A Minibinder for an AraC Family Transcriptional Regulator

The surface this binder covers is a largely helical patch near the amino terminus of an AraC family transcriptional regulator from Eubacteriales. It presents aromatic and aliphatic side chains, bordered by polar and charged ones.

The target sequence is: MRNFYVLATALDYIENNICNNFSLDVVAKVCSSSLSNLHKLFSYAFGYSIKDYIQRRRHSLACHDLVTTKMSILDIAIKYQYNSHEVFIRAFKKLRGESPSTYRKNHSLPNLYQS

The starting binder, 71 residues long, is: NLLEEARQLIPQLVEMGGGRAIINMFRQAAEKTGDEGKIEFSDEELELIVKLLKEAKKKLEAKQAAEAAAQ

Backbone model:
Amino acid sequence: MRNFYVLATALDYIENNICNNFSLDVVAKVCSSSLSNLHKLFSYAFGYSIKDYIQRRRHSLACHDLVTTKMSILDIAIKYQYNSHEVFIRAFKKLRGESPSTYRKNHSLPNLYQS
Amino acid sequence: NLLEEARQLIPQLVEMGGGRAIINMFRQAAEKTGDEGKIEFSDEELELIVKLLKEAKKKLEAKQAAEAAAQ
Repeated sequence: MRNFYVLATALDYIENNICNNFSLDVVAKVCSSSLSNLHKLFSYAFGYSIKDYIQRRRHSLACHDLVTTKMSILDIAIKYQYNSHEVFIRAFKKLRGESPSTYRKNHSLPNLYQS
Repeated sequence: NLLEEARQLIPQLVEMGGGRAIINMFRQAAEKTGDEGKIEFSDEELELIVKLLKEAKKKLEAKQAAEAAAQ
């Protein structure tokens, strides 16, 4: 198996499906790899798990949406498959140190939020 | 070492919103090497990966700096 292609294919699938529910079994199938091989290869290359990568990617995208769009906090939580608005807020504060609404207020360009 | 350097660069790119850049890096590495299917990358493969990650980071930083200057 071509391991660089496995990584590129897995990441491409994750990127295209980052706002959807999917299982890692599906990712492994798309890569024509065993789940065990995918876990080992990903951990070796990245230094952290596939699940951690997905979580970090969703968080980064949520930060981008917060500062570049007018999406509600609830809609962002739904978009990135958080179980609830409250779960999103807690996870965001844990990773960023401030609430999503405070992050948006402090980091958004004035043109997006001028009324 | 080269592996640790790659592992530091990858999270930086993720934080900068460069997920597509990482995908492109692995595709380029696959095209430029034998991609022999070993879990552990060779020193030659790691040298290429680190070079490509640095190039991707530099391009993304330049893009973000240009966007900031345009505001």

The binder's first helix lies against target Y44, F46 and Y53, and its second runs along target F4, A8, L11 and D12. A loop then crosses target L41 and Y44, and a third helix reaches back to target F4. Each mutant is made from, and compared with, the best design so far, called the incumbent. However plausible, the structures and binding effects described here are computed, not measured.

Incorporating K to E at position 63 is predicted to leave affinity about the same. Neither residue makes steady contact with the target from this part of the third helix, which probably explains why a charge reversal is tolerated.

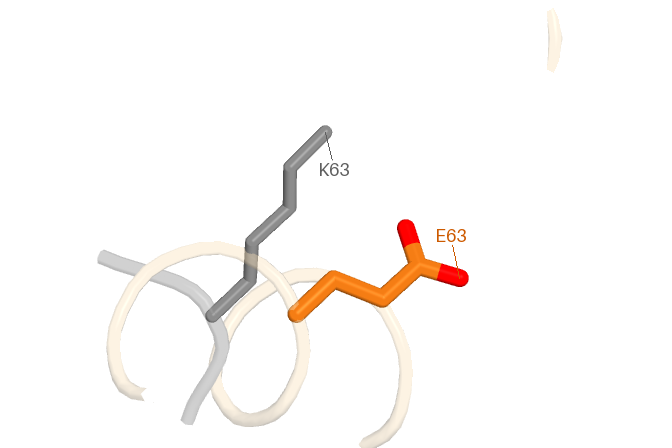
K to E at position 63, with no target residue near enough to draw; close-ups show old side chains in gray, new ones in orange and target residues in blue. Each close-up shows one of several predicted models, with close polar atoms joined by dashes; the description keeps to bonds found in a majority of the models.

If the binder takes on I to V at position 23 and T to W at position 33, its engagement with the target will likely be severely impaired. Both lie in the second helix. The shorter V23 keeps target L11 and D12 but loses E15. W33 packs on target F4, as threonine does, and adds a backbone hydrogen bond to target M1. The bulky indole may be hard to accommodate, but the two effects cannot be separated.

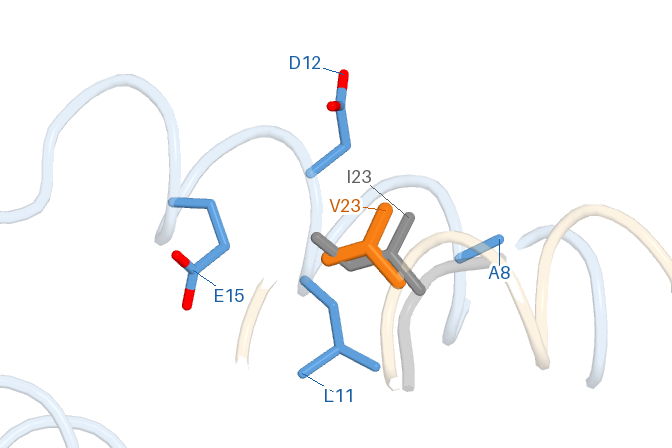
I to V at position 23, with target A8, L11, D12 and E15.

Relative to the incumbent, L to V at position 60 gives an equivalent binder in the prediction. This third-helix site has no lasting contact with the target, so shortening it removes nothing from the interface.

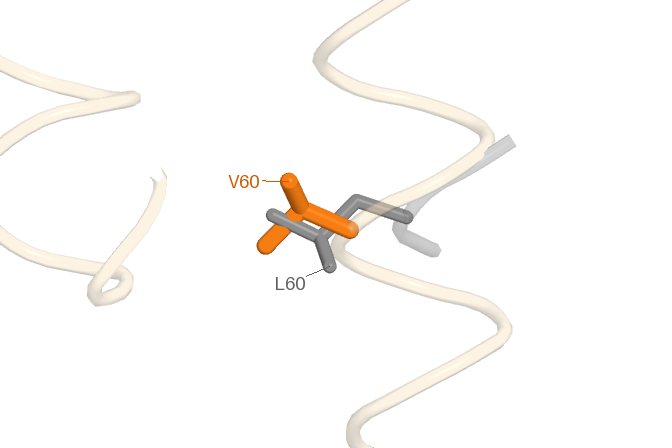
L to V at position 60, with no target residue in range.

In the mutant with G to Q at position 18 and F to L at position 26, the predicted hold on the target is much weaker. Binder F26, in the second helix, spans target F4, L7, A8, L11 and F46, whereas leucine reaches only the first three. Q18, in a loop, just grazes target R57. Lost hydrophobic packing is a likely cause, although giving up a flexible glycine may also matter.

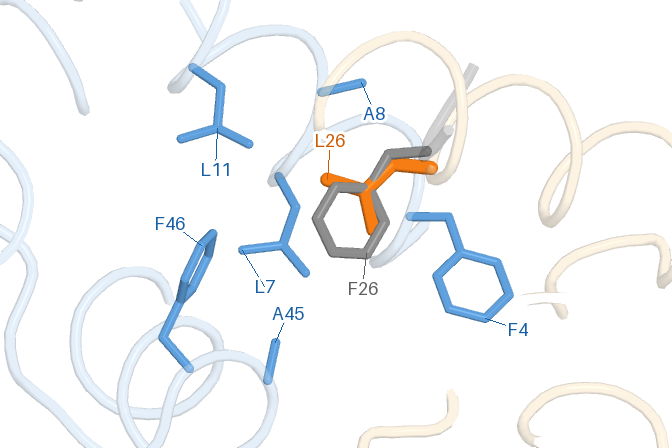
F to L at position 26, with target F4, L7, A8, L11, A45 and F46.

Following A to G at position 29, the modelled complex shows greatly impaired binding. The alanine methyl group rests on target F4. Glycine lacks that group and tends to destabilize helices, but the mutant cannot be placed on the target with confidence, so any structural explanation is tentative.

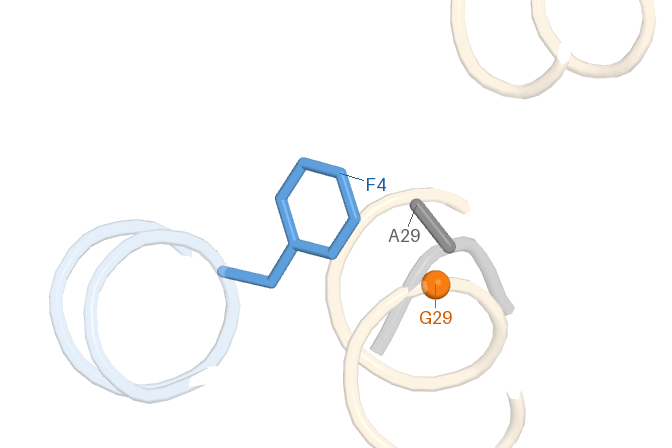
A to G at position 29, with target F4.

Incorporating I to A at position 23 and I to L at position 39 is expected to boost affinity. A23 gives up target D12 and E15 and sits against A8 and L11, while neighboring binder I22 also gains target L11. In the loop, L39 retains target L41 and Y44 and adds K40. The gain comes despite losing the salt bridge from binder R20 to target D12 and a backbone hydrogen bond from binder V14 to target S60. Better nonpolar fit may outweigh those losses, though neither replacement can be credited alone. This mutant becomes the incumbent.

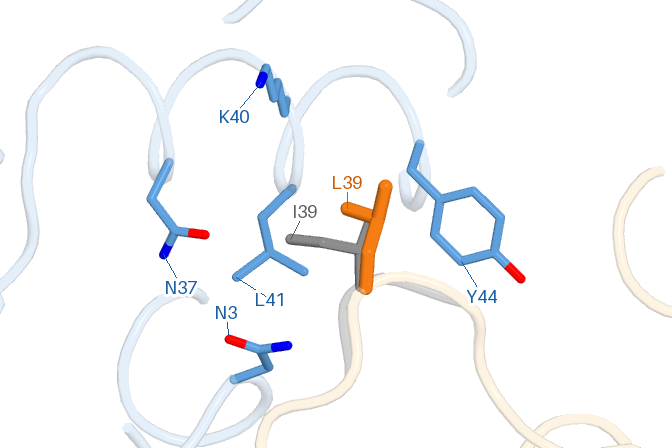
I to L at position 39, with target N3, N37, K40, L41 and Y44.

If the binder takes on T to S at position 33, its engagement will likely be preserved. In the incumbent, T33 only brushes target F4, and serine similarly brushes M1 and F4. The threonine methyl group appears to contribute little, and the incumbent is retained.

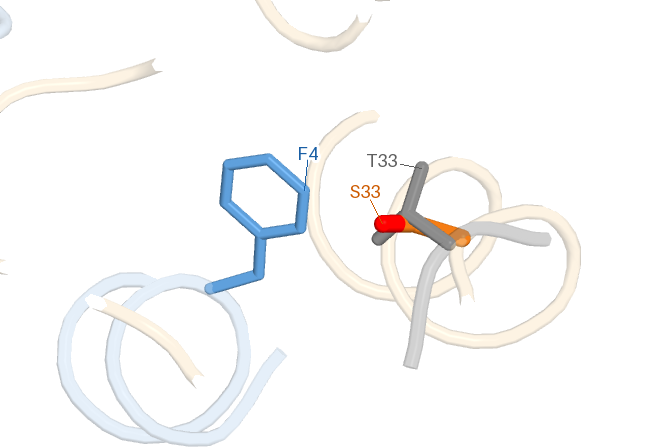
T to S at position 33, with target F4.

Relative to the incumbent, E to K at position 31 with I to S at position 49 is predicted to make a far poorer binder. Position 31 has no steady target contact in either form. Binder I49 packs on target F4 from the third helix, while the small, polar serine scarcely reaches it. Uncovering that ring is the more obvious explanation, but the charge reversal is not tested separately.

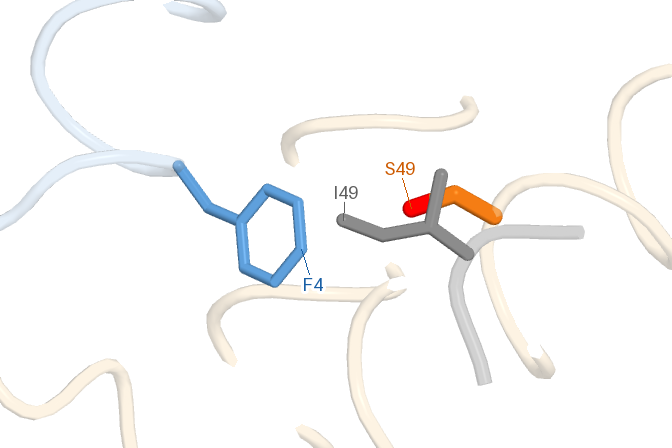
I to S at position 49, with target F4.

In the mutant with F to I at position 26, the computed hold on the target is much weaker. Like leucine, isoleucine keeps target F4, L7 and A8 but loses L11 and F46. Here the replacement stands alone, suggesting that hydrophobicity is not enough and that the site needs the reach and flat shape of a phenyl ring.

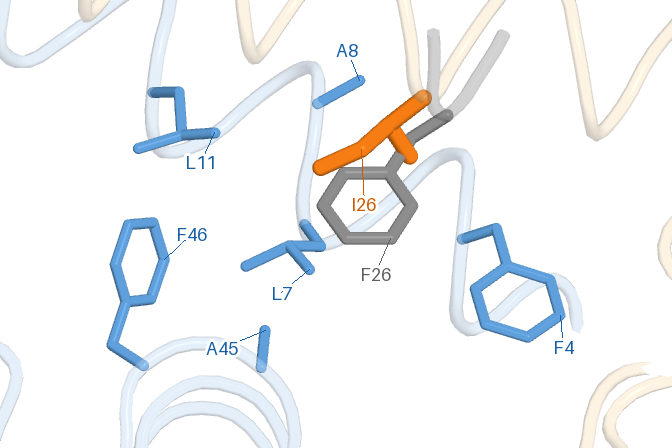
F to I at position 26, with target F4, L7, A8, L11, A45 and F46.

Following R to P at position 7, the complex shows a large loss in predicted binding. From the first helix, binder R7 donates a hydrogen bond to the backbone of target Y44 and lies across F46 and G47. Proline keeps none of these contacts and may also distort the helix. Binder F26 loses target F46 as well, so the disturbance extends beyond the replaced residue.

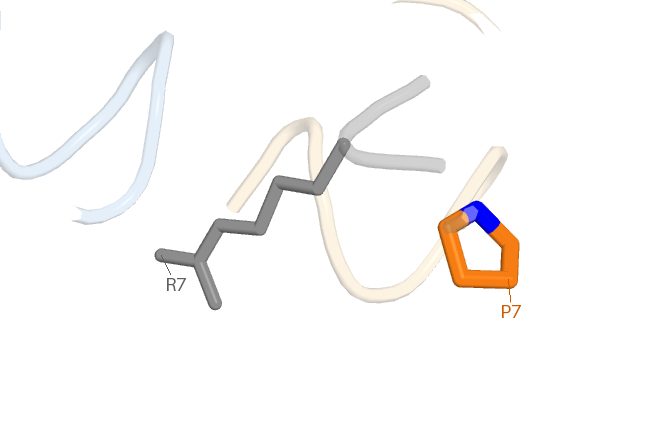
R to P at position 7, with the old binder laid onto the new pose and no target residue near enough to draw.

Incorporating R to T at position 20 and F to V at position 41 is predicted to reduce affinity sharply. Binder R20 packs on target E15 and hydrogen-bonds to N16, whereas threonine barely reaches E15. Binder F41, in the loop, contacts target F4, L41, Y44 and A45; valine keeps only F4 and Y44, and the backbone hydrogen bond to Y44 disappears. Both shorter side chains sacrifice contacts, and either could account for the decline.

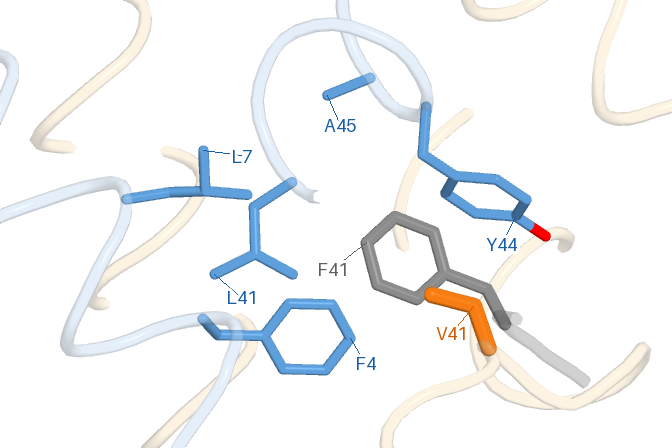
F to V at position 41, with target F4, L7, L41, Y44 and A45.

If the binder takes on E to P at position 40, its engagement will likely be enhanced. Both residues pack on target Y44, and a few contacts elsewhere are lost, including those of binder D35 and G37 with target N3. The contacts therefore do not explain the gain. Proline may stiffen the loop between binder L39 and F41 in a suitable conformation, and its ring is a good partner for a tyrosine face. This mutant is the new incumbent.

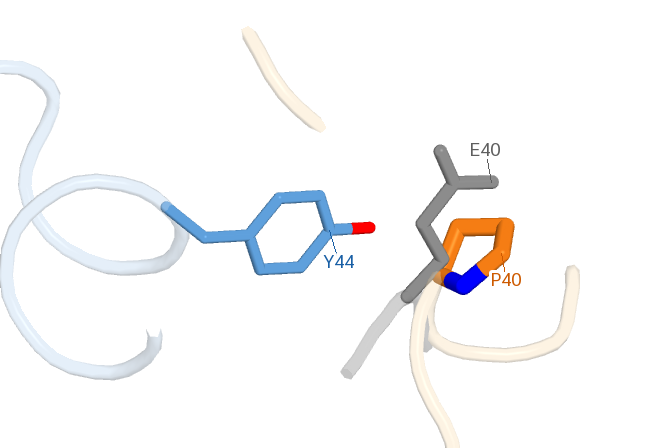
E to P at position 40, with target Y44.

Relative to the incumbent, E to K at position 47 yields a binder predicted to be equivalent. Neither charge engages the target from this third-helix site, and the replacement is not kept.

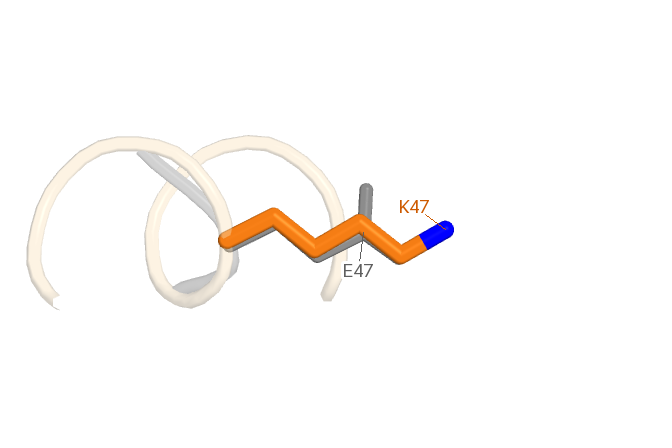
E to K at position 47, with no target residue nearby.

In the mutant with P to S at position 11 and E to D at position 44, the modelled hold on the target is essentially unchanged. In the first helix, a glancing contact of binder P11 with target Y48 gives way to an equally slight one with R56. Binder position 44 stays clear of the target. Both sites appear peripheral, and the incumbent stands.

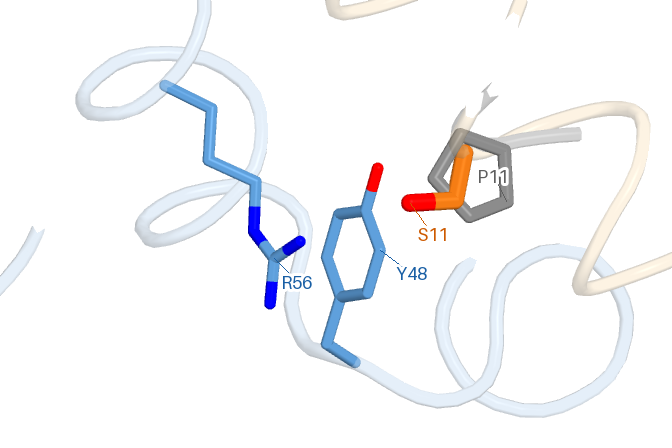
P to S at position 11, with target Y48 and R56.

Following E to D at position 44 alone, the complex shows about the same predicted binding. Neither acid has a steady target contact. This also suggests that the preceding pair does not conceal two opposing effects.

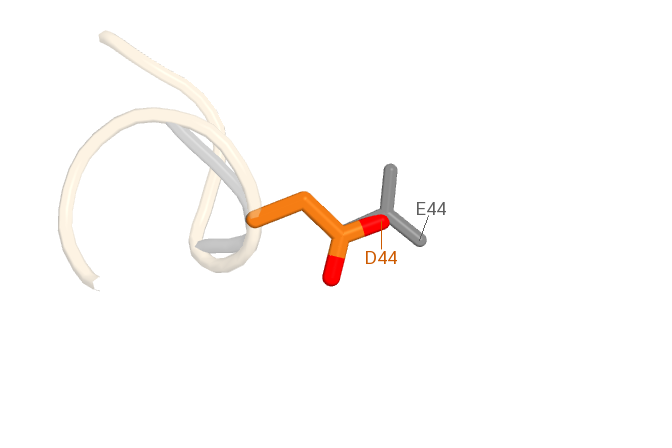
E to D at position 44, with no target residue close enough to show.

Incorporating I to V at position 10 and F to W at position 26 is expected to reduce affinity. V10 still packs on target F46. W26 keeps target F4, L7 and A8 but trades L11 for A45. All three alternatives to phenylalanine thus lose target L11, which suggests that shape matters more than bulk, although the smaller V10 may share responsibility here.

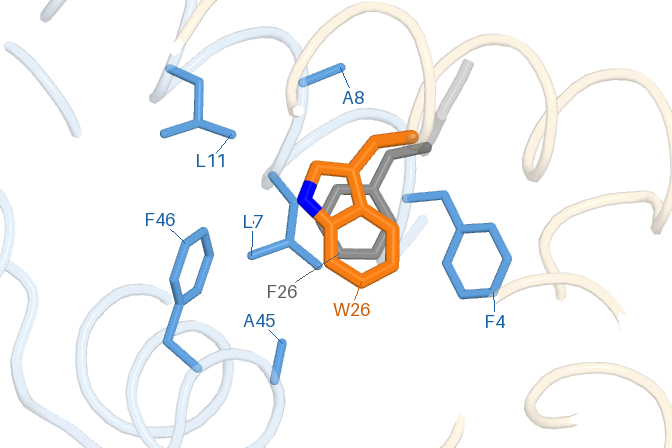
F to W at position 26, with target F4, L7, A8, L11, A45 and F46.

The best design overall carries I to A at position 23, I to L at position 39 and E to P at position 40. It is predicted to bind far better than the starting design, with a confidently modelled interface.

Its sequence is: NLLEEARQLIPQLVEMGGGRAIANMFRQAAEKTGDEGKLPFSDEELELIVKLLKEAKKKLEAKQAAEAAAQ

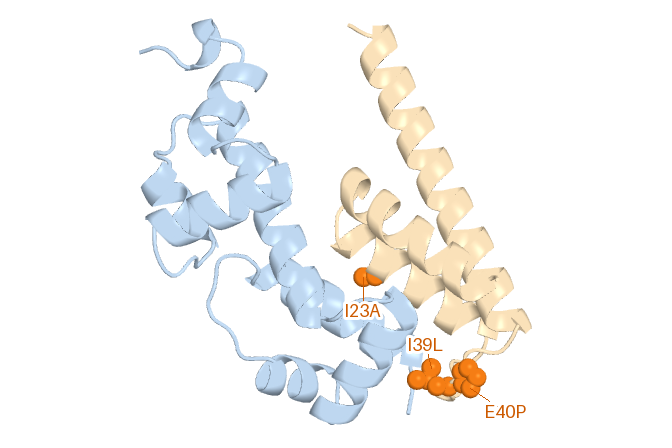
The whole final complex, with the target in pale blue, the binder in pale orange and side chains that differ from the start as orange spheres.

For this target, the predictions favor close nonpolar packing around its F4, L7, A8 and L11. The clearest preferences are for binder F26 over smaller aliphatic residues and for A29 over glycine. Evidence from paired replacements also supports a small alanine at 23, leucine at 39, an aromatic residue at 41 and a hydrophobic one at 49. Target Y44 is best served by proline at binder position 40 and by R7, which reaches its backbone. At the polar edge, binder R20 meets target E15 and N16, and binder R27 pairs with target D12, though neither arginine is tested alone.

The predictions argue against trimming these nonpolar anchors, putting proline at binder position 7 and, less certainly, introducing tryptophan at 26 or 33. The replacements tried at binder positions 11, 44, 47, 60 and 63, which lie at or beyond the edge of the interface, make little predicted difference.